# Single edits to a minibinder against a DUF768 protein

An arginine stands near the end of a helix in the target, a DUF768 domain-containing protein from Hyphomicrobiales. Its long, charged side chain marks one edge of a mostly helical site, where glycines and alanines lie among larger nonpolar and charged residues. The binder is a 93-residue minibinder with three helices.

Target sequence: MEDAIQIDNRGDFGLWAIEVAKQIVADQGFELARAARDGSEDDVRVAGNALGQAITNAMMEVFDGLTEGVSDQ

Starting binder sequence: SDIEELRRVLREQLFNAFDLPEEGVRGDRPDPDDPEERRRLREFRRRKREAIDRFVDRFVAMVASDDDFTREELDEIFDDFADEFREIKPLLQ

The predicted pose of the binder on its target:
Amino acid sequence: MEDAIQIDNRGDFGLWAIEVAKQIVADQGFELARAARDGSEDDVRVAGNALGQAITNAMMEVFDGLTEGVSDQ
Amino acid sequence: SDIEELRRVLREQLFNAFDLPEEGVRGDRPDPDDPEERRRLREFRRRKREAIDRFVDRFVAMVASDDDFTREELDEIFDDFADEFREIKPLLQ
Repeated sequence: MEDAIQIDNRGDFGLWAIEVAKQIVADQGFELARAARDGSEDDVRVAGNALGQAITNAMMEVFDGLTEGVSDQ
Repeated sequence: SDIEELRRVLREQLFNAFDLPEEGVRGDRPDPDDPEERRRLREFRRRKREAIDRFVDRFVAMVASDDDFTREELDEIFDDFADEFREIKPLLQ
């Protein structure tokens, strides 16, 4: 019987969480960068808050998966 | 300017986002009676802040440059950021 990934120390969680956030930063960060170059300061604030919320949501999903024992990936 | 706002917002959001998961995983707590563990955790947190600041600097520099930027450039910057976390992971053990 085999688990997909077992994270049983704080270092592994930190690395896995940042890998998930990396995908979000690639998509949302690109839009934030375009807003900073082409948009207004309000556009930057909105896009930046959206990026932060997306990262936070992804981190919470990773944390919930670890506490519920759900394997993914 | 838009670049200064970008730096401020990005830095703030990254500090907030990466603070939560660290606290959640350590829900049991660091051992308060082990001064070496407390020292390693403090060093980890310091290096995390430095890694975030370096990422923000590179991200802002990419946006501020006259060149077009690509997702590959953003991916490279974030890969380096993730590598820095990989290098400091032993401080949590």

All structures and outcomes here are computed predictions, and none has been verified by experiment. Each design makes one edit to the binder and is compared with the reference, the best design so far. The first reference is the starting sequence.

## 1. Asp68Arg

This edit reverses the charge of a binder loop residue. The starting design has no reliable placement on the target, so Asp68 has no contacts to report. Swapped into the reference, Asp68Arg is predicted to impair binding. The variant cannot be placed reliably either, which leaves the decline unexplained. Asp68 stays.

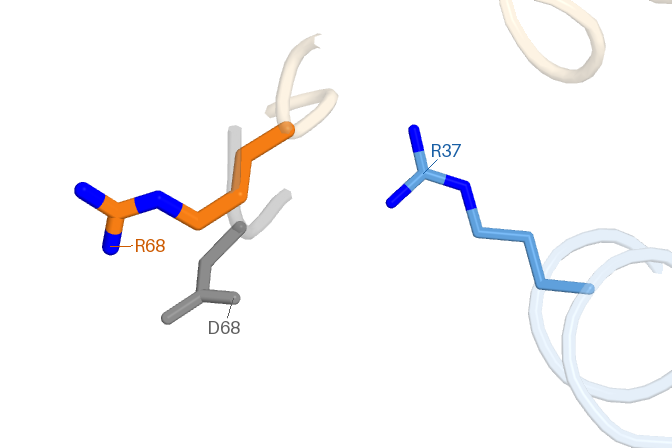
Binder edit Asp68Arg with target Arg37, showing the old side chain in gray, the new one in orange and the target residue in blue. These views use one predicted model apiece and draw its polar contacts as dashes; the text follows the consensus of the predictions, so the two can differ.

## 2. Pro21Phe

Pro21, in the binder's first helix, likewise has no assignable partners. Adding Pro21Phe to the binder is expected to make binding far tighter. The complex now takes a definite shape, with Phe21 against target Gly14, Ala17, Ile18 and Met59. The small glycine and alanine probably leave a hollow for the ring, and removing proline may also steady the helix. This design becomes the reference.

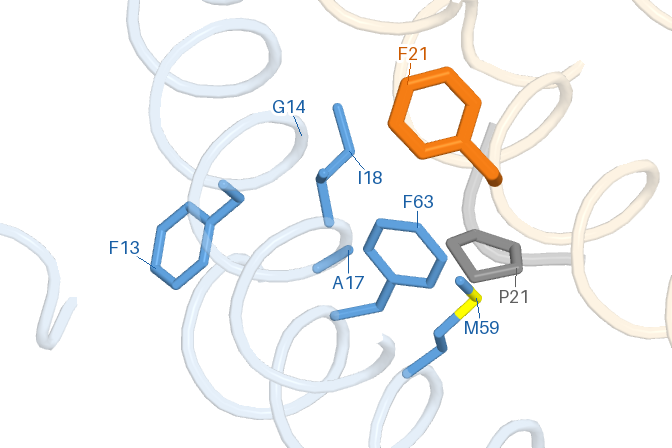
Binder edit Pro21Phe with target Phe13, Gly14, Ala17, Ile18, Met59 and Phe63.

## 3. Val25Ala

One helical turn further along, binder Val25 only brushes target Arg10 and Gly14. For Val25Ala, predicted binding is lower. Alanine grazes target Arg10 and Phe13, while distant binder Leu6 loses its contact with target Val44. Trimming the side chain may shift how the whole first helix lies. Valine is retained.

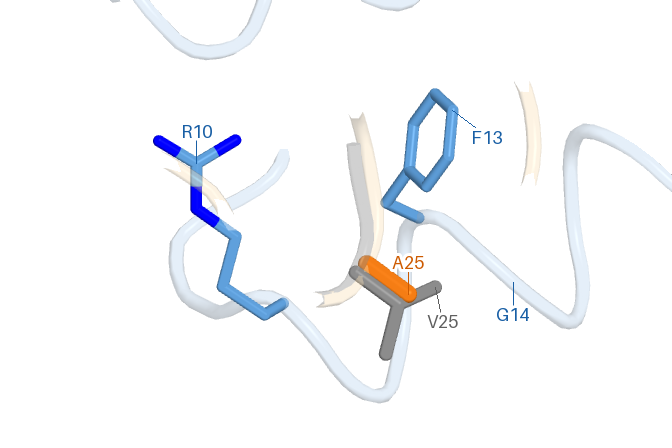
Binder edit Val25Ala with target Arg10, Phe13 and Gly14.

## 4. Val63Arg

Val63, in the binder's second helix, rests on target Ala33 and hydrogen bonds through its backbone to target Arg37. The binder carrying Val63Arg is predicted to underperform the reference by a wide margin. It no longer settles in a trustworthy position. A long cation probably fits poorly against the alanine and may repel Arg37. The edit is dropped.

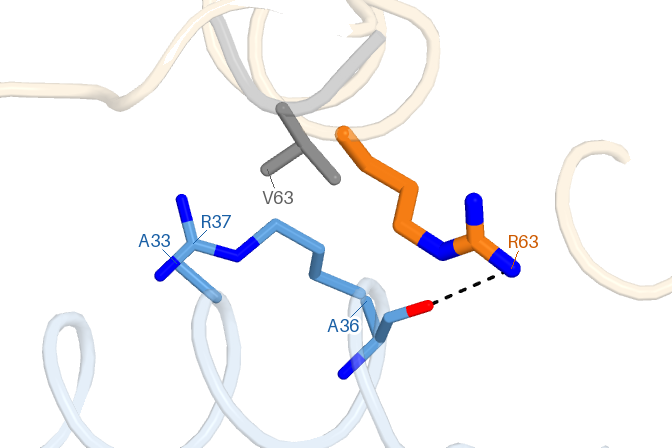
Binder edit Val63Arg with target Ala33, Ala36 and Arg37.

## 5. Leu74Arg

Leu74, in the binder's third helix, covers target Val25, Gly29 and Phe30. If Leu74Arg is made, the binder is expected to bind far worse. No dependable arrangement of the complex remains. The likely cost is burying a charge on a nonpolar patch that cannot replace the water around it. Leu74 stays.

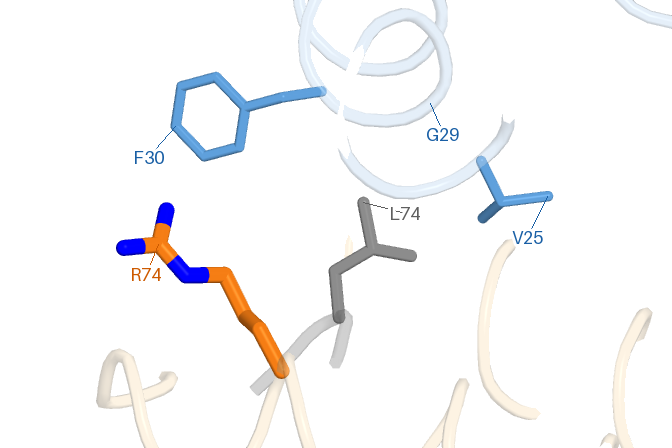
Binder edit Leu74Arg, overlaid on the reference pose, with target Val25, Gly29 and Phe30.

## 6. Ser1Tyr

The binder's first residue, Ser1, makes a backbone hydrogen bond to target Glu41. In the prediction, Ser1Tyr seems to diminish affinity sharply, and the binder's placement becomes uncertain. Tyrosine could offer the same backbone bond, so that contact alone does not explain the loss, though the ring may be too bulky here. Serine is kept.

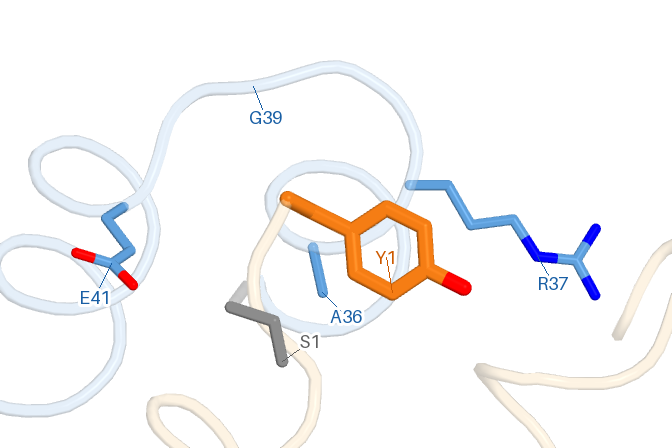
Binder edit Ser1Tyr, overlaid on the reference pose, with target Ala36, Arg37, Gly39 and Glu41.

## 7. Phe85Tyr

This edit adds a hydroxyl to Phe85, which leans on target Ile18 from the binder's third helix. Introduced into the reference, Phe85Tyr impairs modelled binding. The ring still meets Ile18, but binder Val9 loses contact with target Arg45. The hydroxyl may be awkward to accommodate and nudge the binder, although the local contact shows no cause. The reference is unchanged.

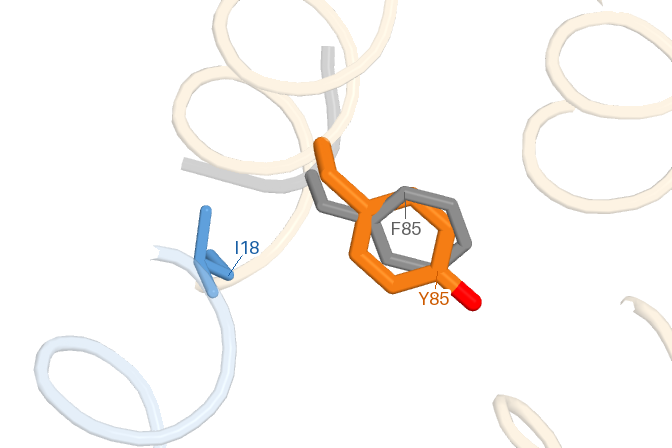
Binder edit Phe85Tyr with target Ile18.

## 8. Phe69Gln

From the loop between the binder's second and third helices, Phe69 nestles against target Phe30, Ala33 and Arg37. Adding Phe69Gln is predicted to make binding much weaker. The variant has no well-defined bound position. A flexible, polar amide probably cannot replace the broad ring that lies between the target's phenylalanine and arginine. Phe69 stays.

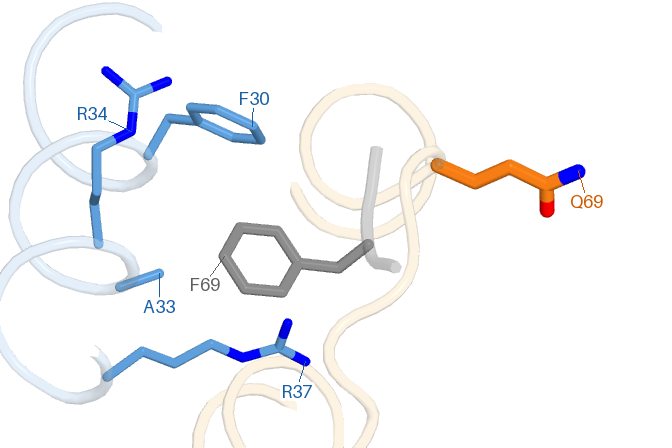
Binder edit Phe69Gln, overlaid on the reference pose, with target Phe30, Ala33, Arg34 and Arg37.

## 9. Phe69Asp

The same binder ring, in contact with target Phe30, Ala33 and Arg37, now gives way to a short acid. For Phe69Asp, computed binding is far lower, and the complex is again poorly defined. Aspartate could in principle pair with target Arg34 or Arg37, but both polar replacements fare badly, suggesting that nonpolar coverage matters more here. The edit is set aside.

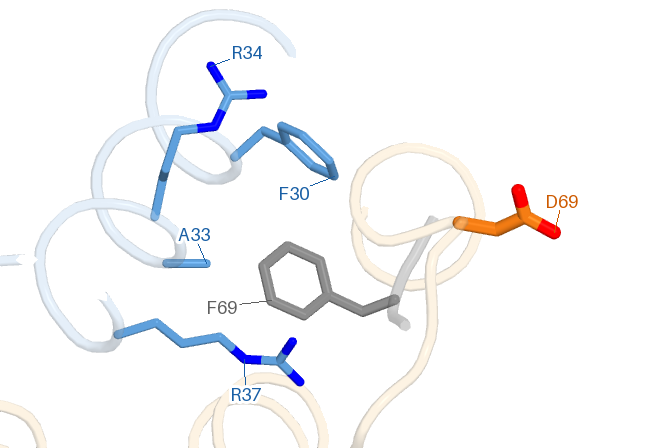
Binder edit Phe69Asp, overlaid on the reference pose, with target Phe30, Ala33, Arg34 and Arg37.

## 10. Leu6Phe

Early in the binder's first helix, Leu6 fits against target Leu32 and Val44. The design carrying Leu6Phe falls far short of the reference in predicted binding. It cannot be positioned with confidence. Since both side chains are hydrophobic, shape is the likelier problem: a rigid ring may not fit a space that suits leucine. Leu6 is retained.

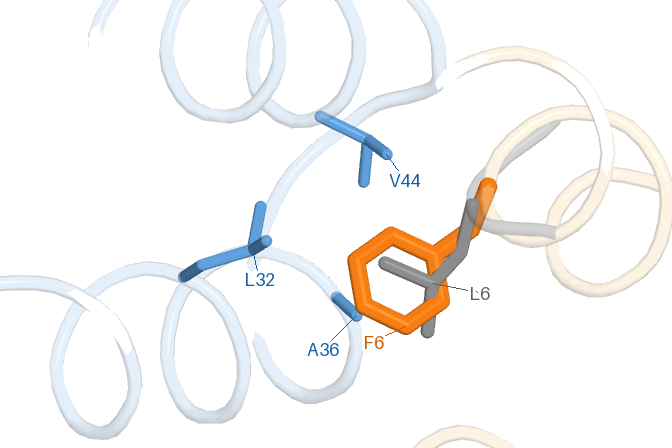
Binder edit Leu6Phe, overlaid on the reference pose, with target Leu32, Ala36 and Val44.

## 11. Leu10Arg

Binder Leu10 makes only glancing contact with target Leu32 and Leu51. If Leu10Arg is made, the binder is predicted to bind much worse. No reliable binding geometry emerges. Light contact need not mean freedom to change, since arginine may force a charge among the target's leucines or disturb the binder's own core. Leucine stays.

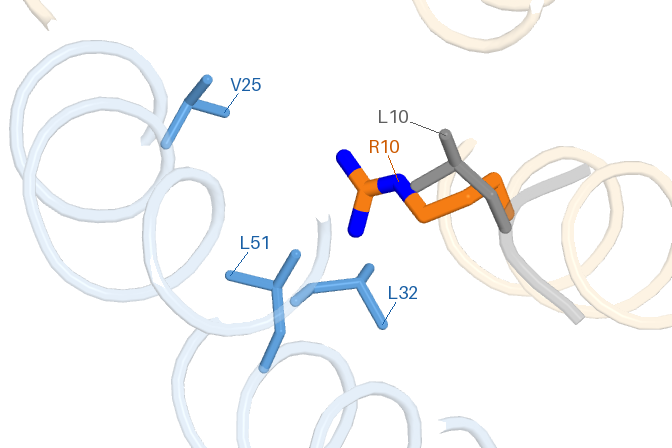
Binder edit Leu10Arg with target Val25, Leu32 and Leu51.

## 12. Gly24Leu

Gly24, in the binder's first helix, forms a backbone hydrogen bond to target Arg10. Gly24Leu seems to enhance predicted affinity. Leucine preserves that bond and reaches target Phe13, Met60 and Phe63. Binder Val25 also settles onto target Phe13, while binder Leu74 loses contact with target Val25. Covering the nonpolar cluster probably accounts for the gain, perhaps helped by leucine's stronger preference for helices. This design becomes the reference.

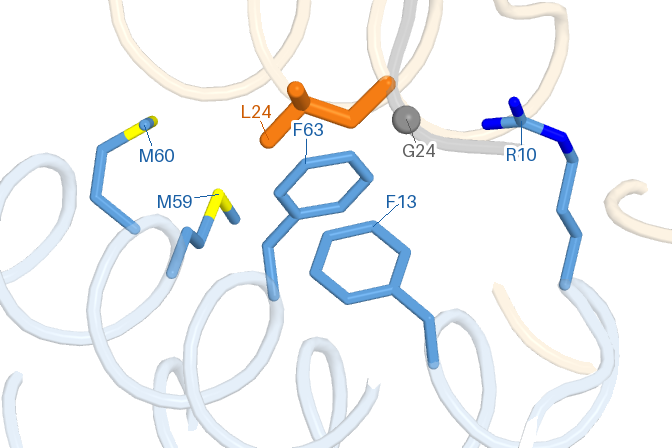
Binder edit Gly24Leu with target Arg10, Phe13, Met59, Met60 and Phe63.

## 13. Leu74Phe

In the current reference, binder Leu74 lies against target Phe30. Swapped in, Leu74Phe is predicted to impair binding. The ring spreads over target Gly29, Phe30 and Ala33, so the contacts alone do not explain the decline. Taken with Leu74Arg, the result suggests a preference for moderate, uncharged bulk. Leu74 is kept.

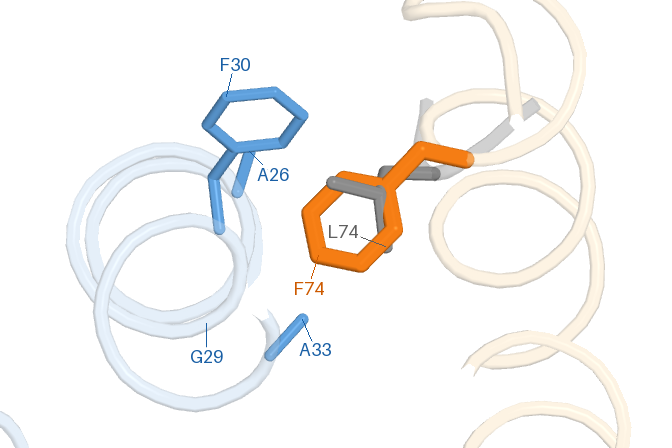
Binder edit Leu74Phe with target Ala26, Gly29, Phe30 and Ala33.

## 14. Gln13Lys

Gln13, in the binder's first helix, sits against target Asn49 and Gly52 and hydrogen bonds to the asparagine. Adding Gln13Lys is expected to make binding far weaker. Lysine keeps these interactions and also meets target Gly48, but binder Leu6 parts from target Val44. A neutral amide may suit this close approach better than a longer cation, though the contacts hardly account for so large a loss. Gln13 stays.

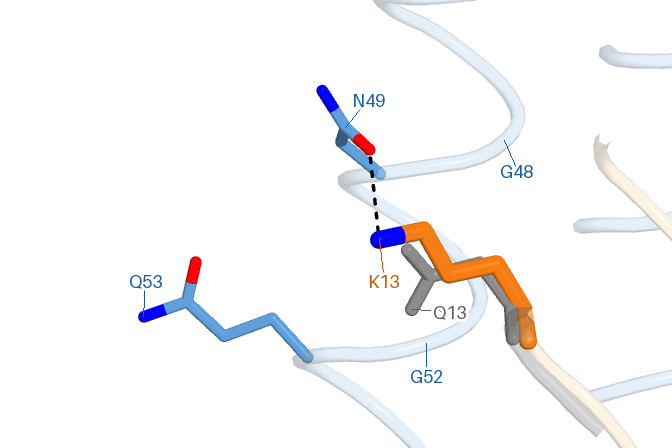
Binder edit Gln13Lys with target Gly48, Asn49, Gly52 and Gln53.

## 15. Asp68Ala

Binder Asp68 lies just within reach of target Arg37, and this edit removes its charge. For Asp68Ala, modelled binding is lower. Alanine has the same faint contact with Arg37. Both arginine and alanine rank below aspartate here, so the acid may offer a loose attraction to Arg37 or help shape the binder's loop. Aspartate is retained.

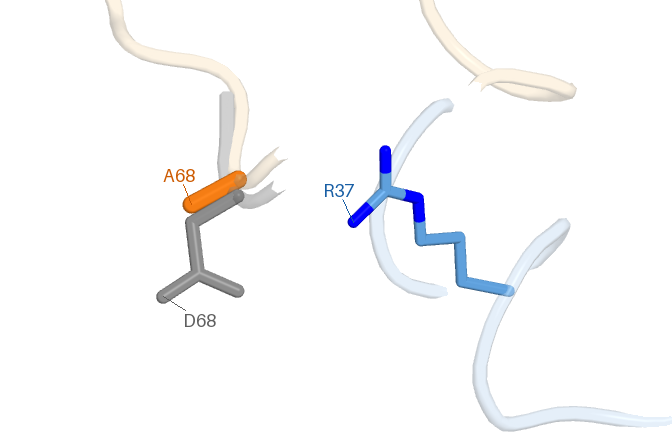
Binder edit Asp68Ala with target Arg37.

## 16. Val9Leu

Val9, in the binder's first helix, presses against target Arg45 and Gly48. The binder carrying Val9Leu is predicted to underperform the reference severely. Leucine keeps both partners, and binder Phe21 gains contact with target Phe13. However, binder Ser1 and Asp2 lose their hydrogen bonds to target Glu41, and binder Glu5 leaves target Val44. The longer side chain probably levers the start of the helix away. Val9 stays.

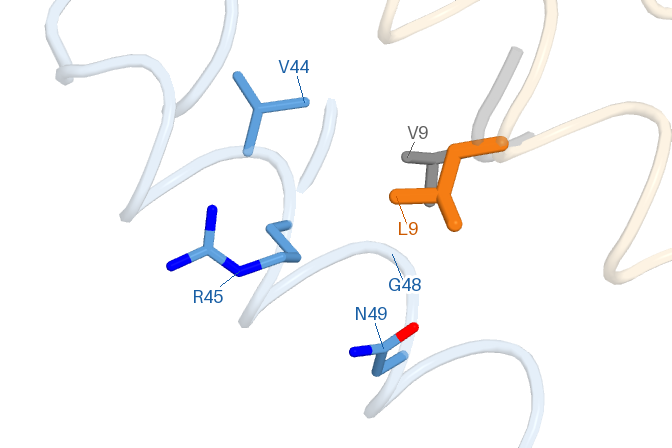
Binder edit Val9Leu with target Val44, Arg45, Gly48 and Asn49.

## 17. Phe78Val

Phe78, in the binder's third helix, rests on target Val25 and Ala26. If Phe78Val is made, the binder is predicted to bind far better. Valine holds both contacts and adds target Lys22. Binder Arg71 and Leu74 now reach target Ala26, and binder Phe69 reaches target Arg34. The ring may have acted as a spacer, with the smaller residue letting the helix and its preceding loop draw closer. This design becomes the reference.

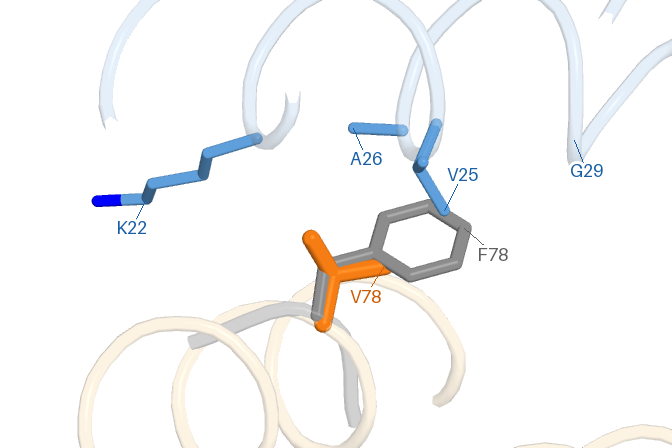
Binder edit Phe78Val with target Lys22, Val25, Ala26 and Gly29.

## 18. Phe21Trp

Binder Phe21 occupies the patch formed by target Gly14, Ala17, Ile18 and Met59. Phe21Trp seems to leave predicted affinity about the same. Tryptophan trades target Ala17 for Phe13, keeps the other partners and hydrogen bonds to the backbone of Gly14. The gains and losses may cancel, suggesting room for either aromatic ring. The reference keeps Phe21.

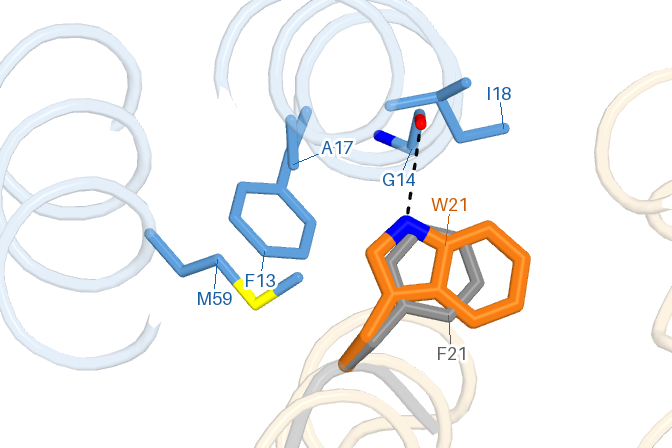
Binder edit Phe21Trp with target Phe13, Gly14, Ala17, Ile18 and Met59.

## 19. Gly27Gln

Gly27, in the loop after the binder's first helix, skims target Arg10. Swapped into the reference, Gly27Gln does not appreciably alter computed binding. Glutamine finds no lasting partner on the target and probably points into solvent. The edit is not carried forward.

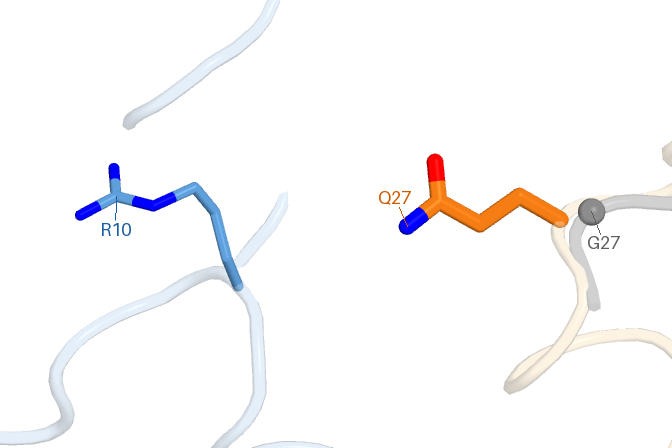
Binder edit Gly27Gln with target Arg10.

## The best design

Design 17, carrying Pro21Phe+Gly24Leu+Phe78Val, stands as the best of the series, with designs 18 and 19 about level with it. It is predicted to bind far better than the starting design, and its interface is modelled with confidence.

Final binder sequence: SDIEELRRVLREQLFNAFDLFEELVRGDRPDPDDPEERRRLREFRRRKREAIDRFVDRFVAMVASDDDFTREELDEIVDDFADEFREIKPLLQ

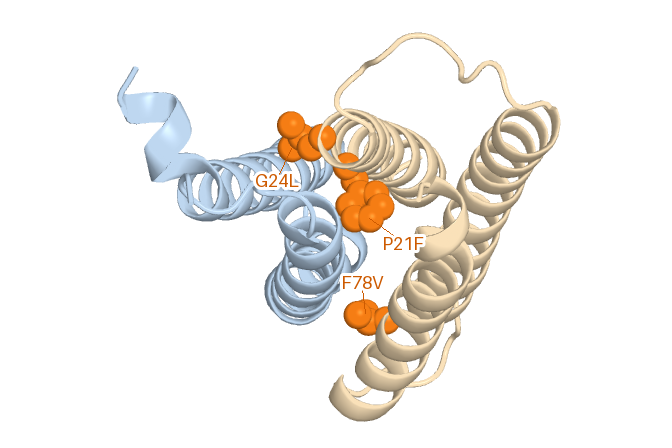
The whole final complex, with the target in pale blue, the binder in pale orange and the side chains changed by Pro21Phe+Gly24Leu+Phe78Val as orange spheres.

## What this target wants from a binder

The predictions favor a nonpolar face whose side chains are closely matched in size to the target. On the binder's first helix, that means an aromatic ring at position 21, over target Gly14, Ile18 and Met59, and leucine at 24, against target Phe13, Met60 and Phe63. Valine is preferred to alanine at binder position 25. Earlier in that helix, the favored residues are leucines at 6 and 10, a compact valine at 9 opposite target Gly48, and a neutral glutamine at 13 bonded to target Asn49.

Around target Arg37, the predictions favor binder Val63, Asp68 and Phe69. In the final model, that arginine hydrogen bonds to the binder's backbone at Met62, Val63, Ser65 and Asp67, with the Phe69 ring alongside it. The binder's third helix does best with leucine at 74, a small valine at 78 and phenylalanine at 85. Its Arg71, Asp79 and Arg86 form salt bridges with target Asp27, Lys22 and Glu19 respectively, although no edit tests their worth.

The predictions disfavor arginine at binder positions 10, 63 and 74, lysine at 13, proline at 21, loss of the acid at 68, polar replacements at 69 and a hydroxyl on the ring at 85. They also disfavor extra bulk at 1, 6, 9, 74 and 78. A larger side chain appears to help where the target leaves room for it, while a smaller one can help where the helices need to lie close.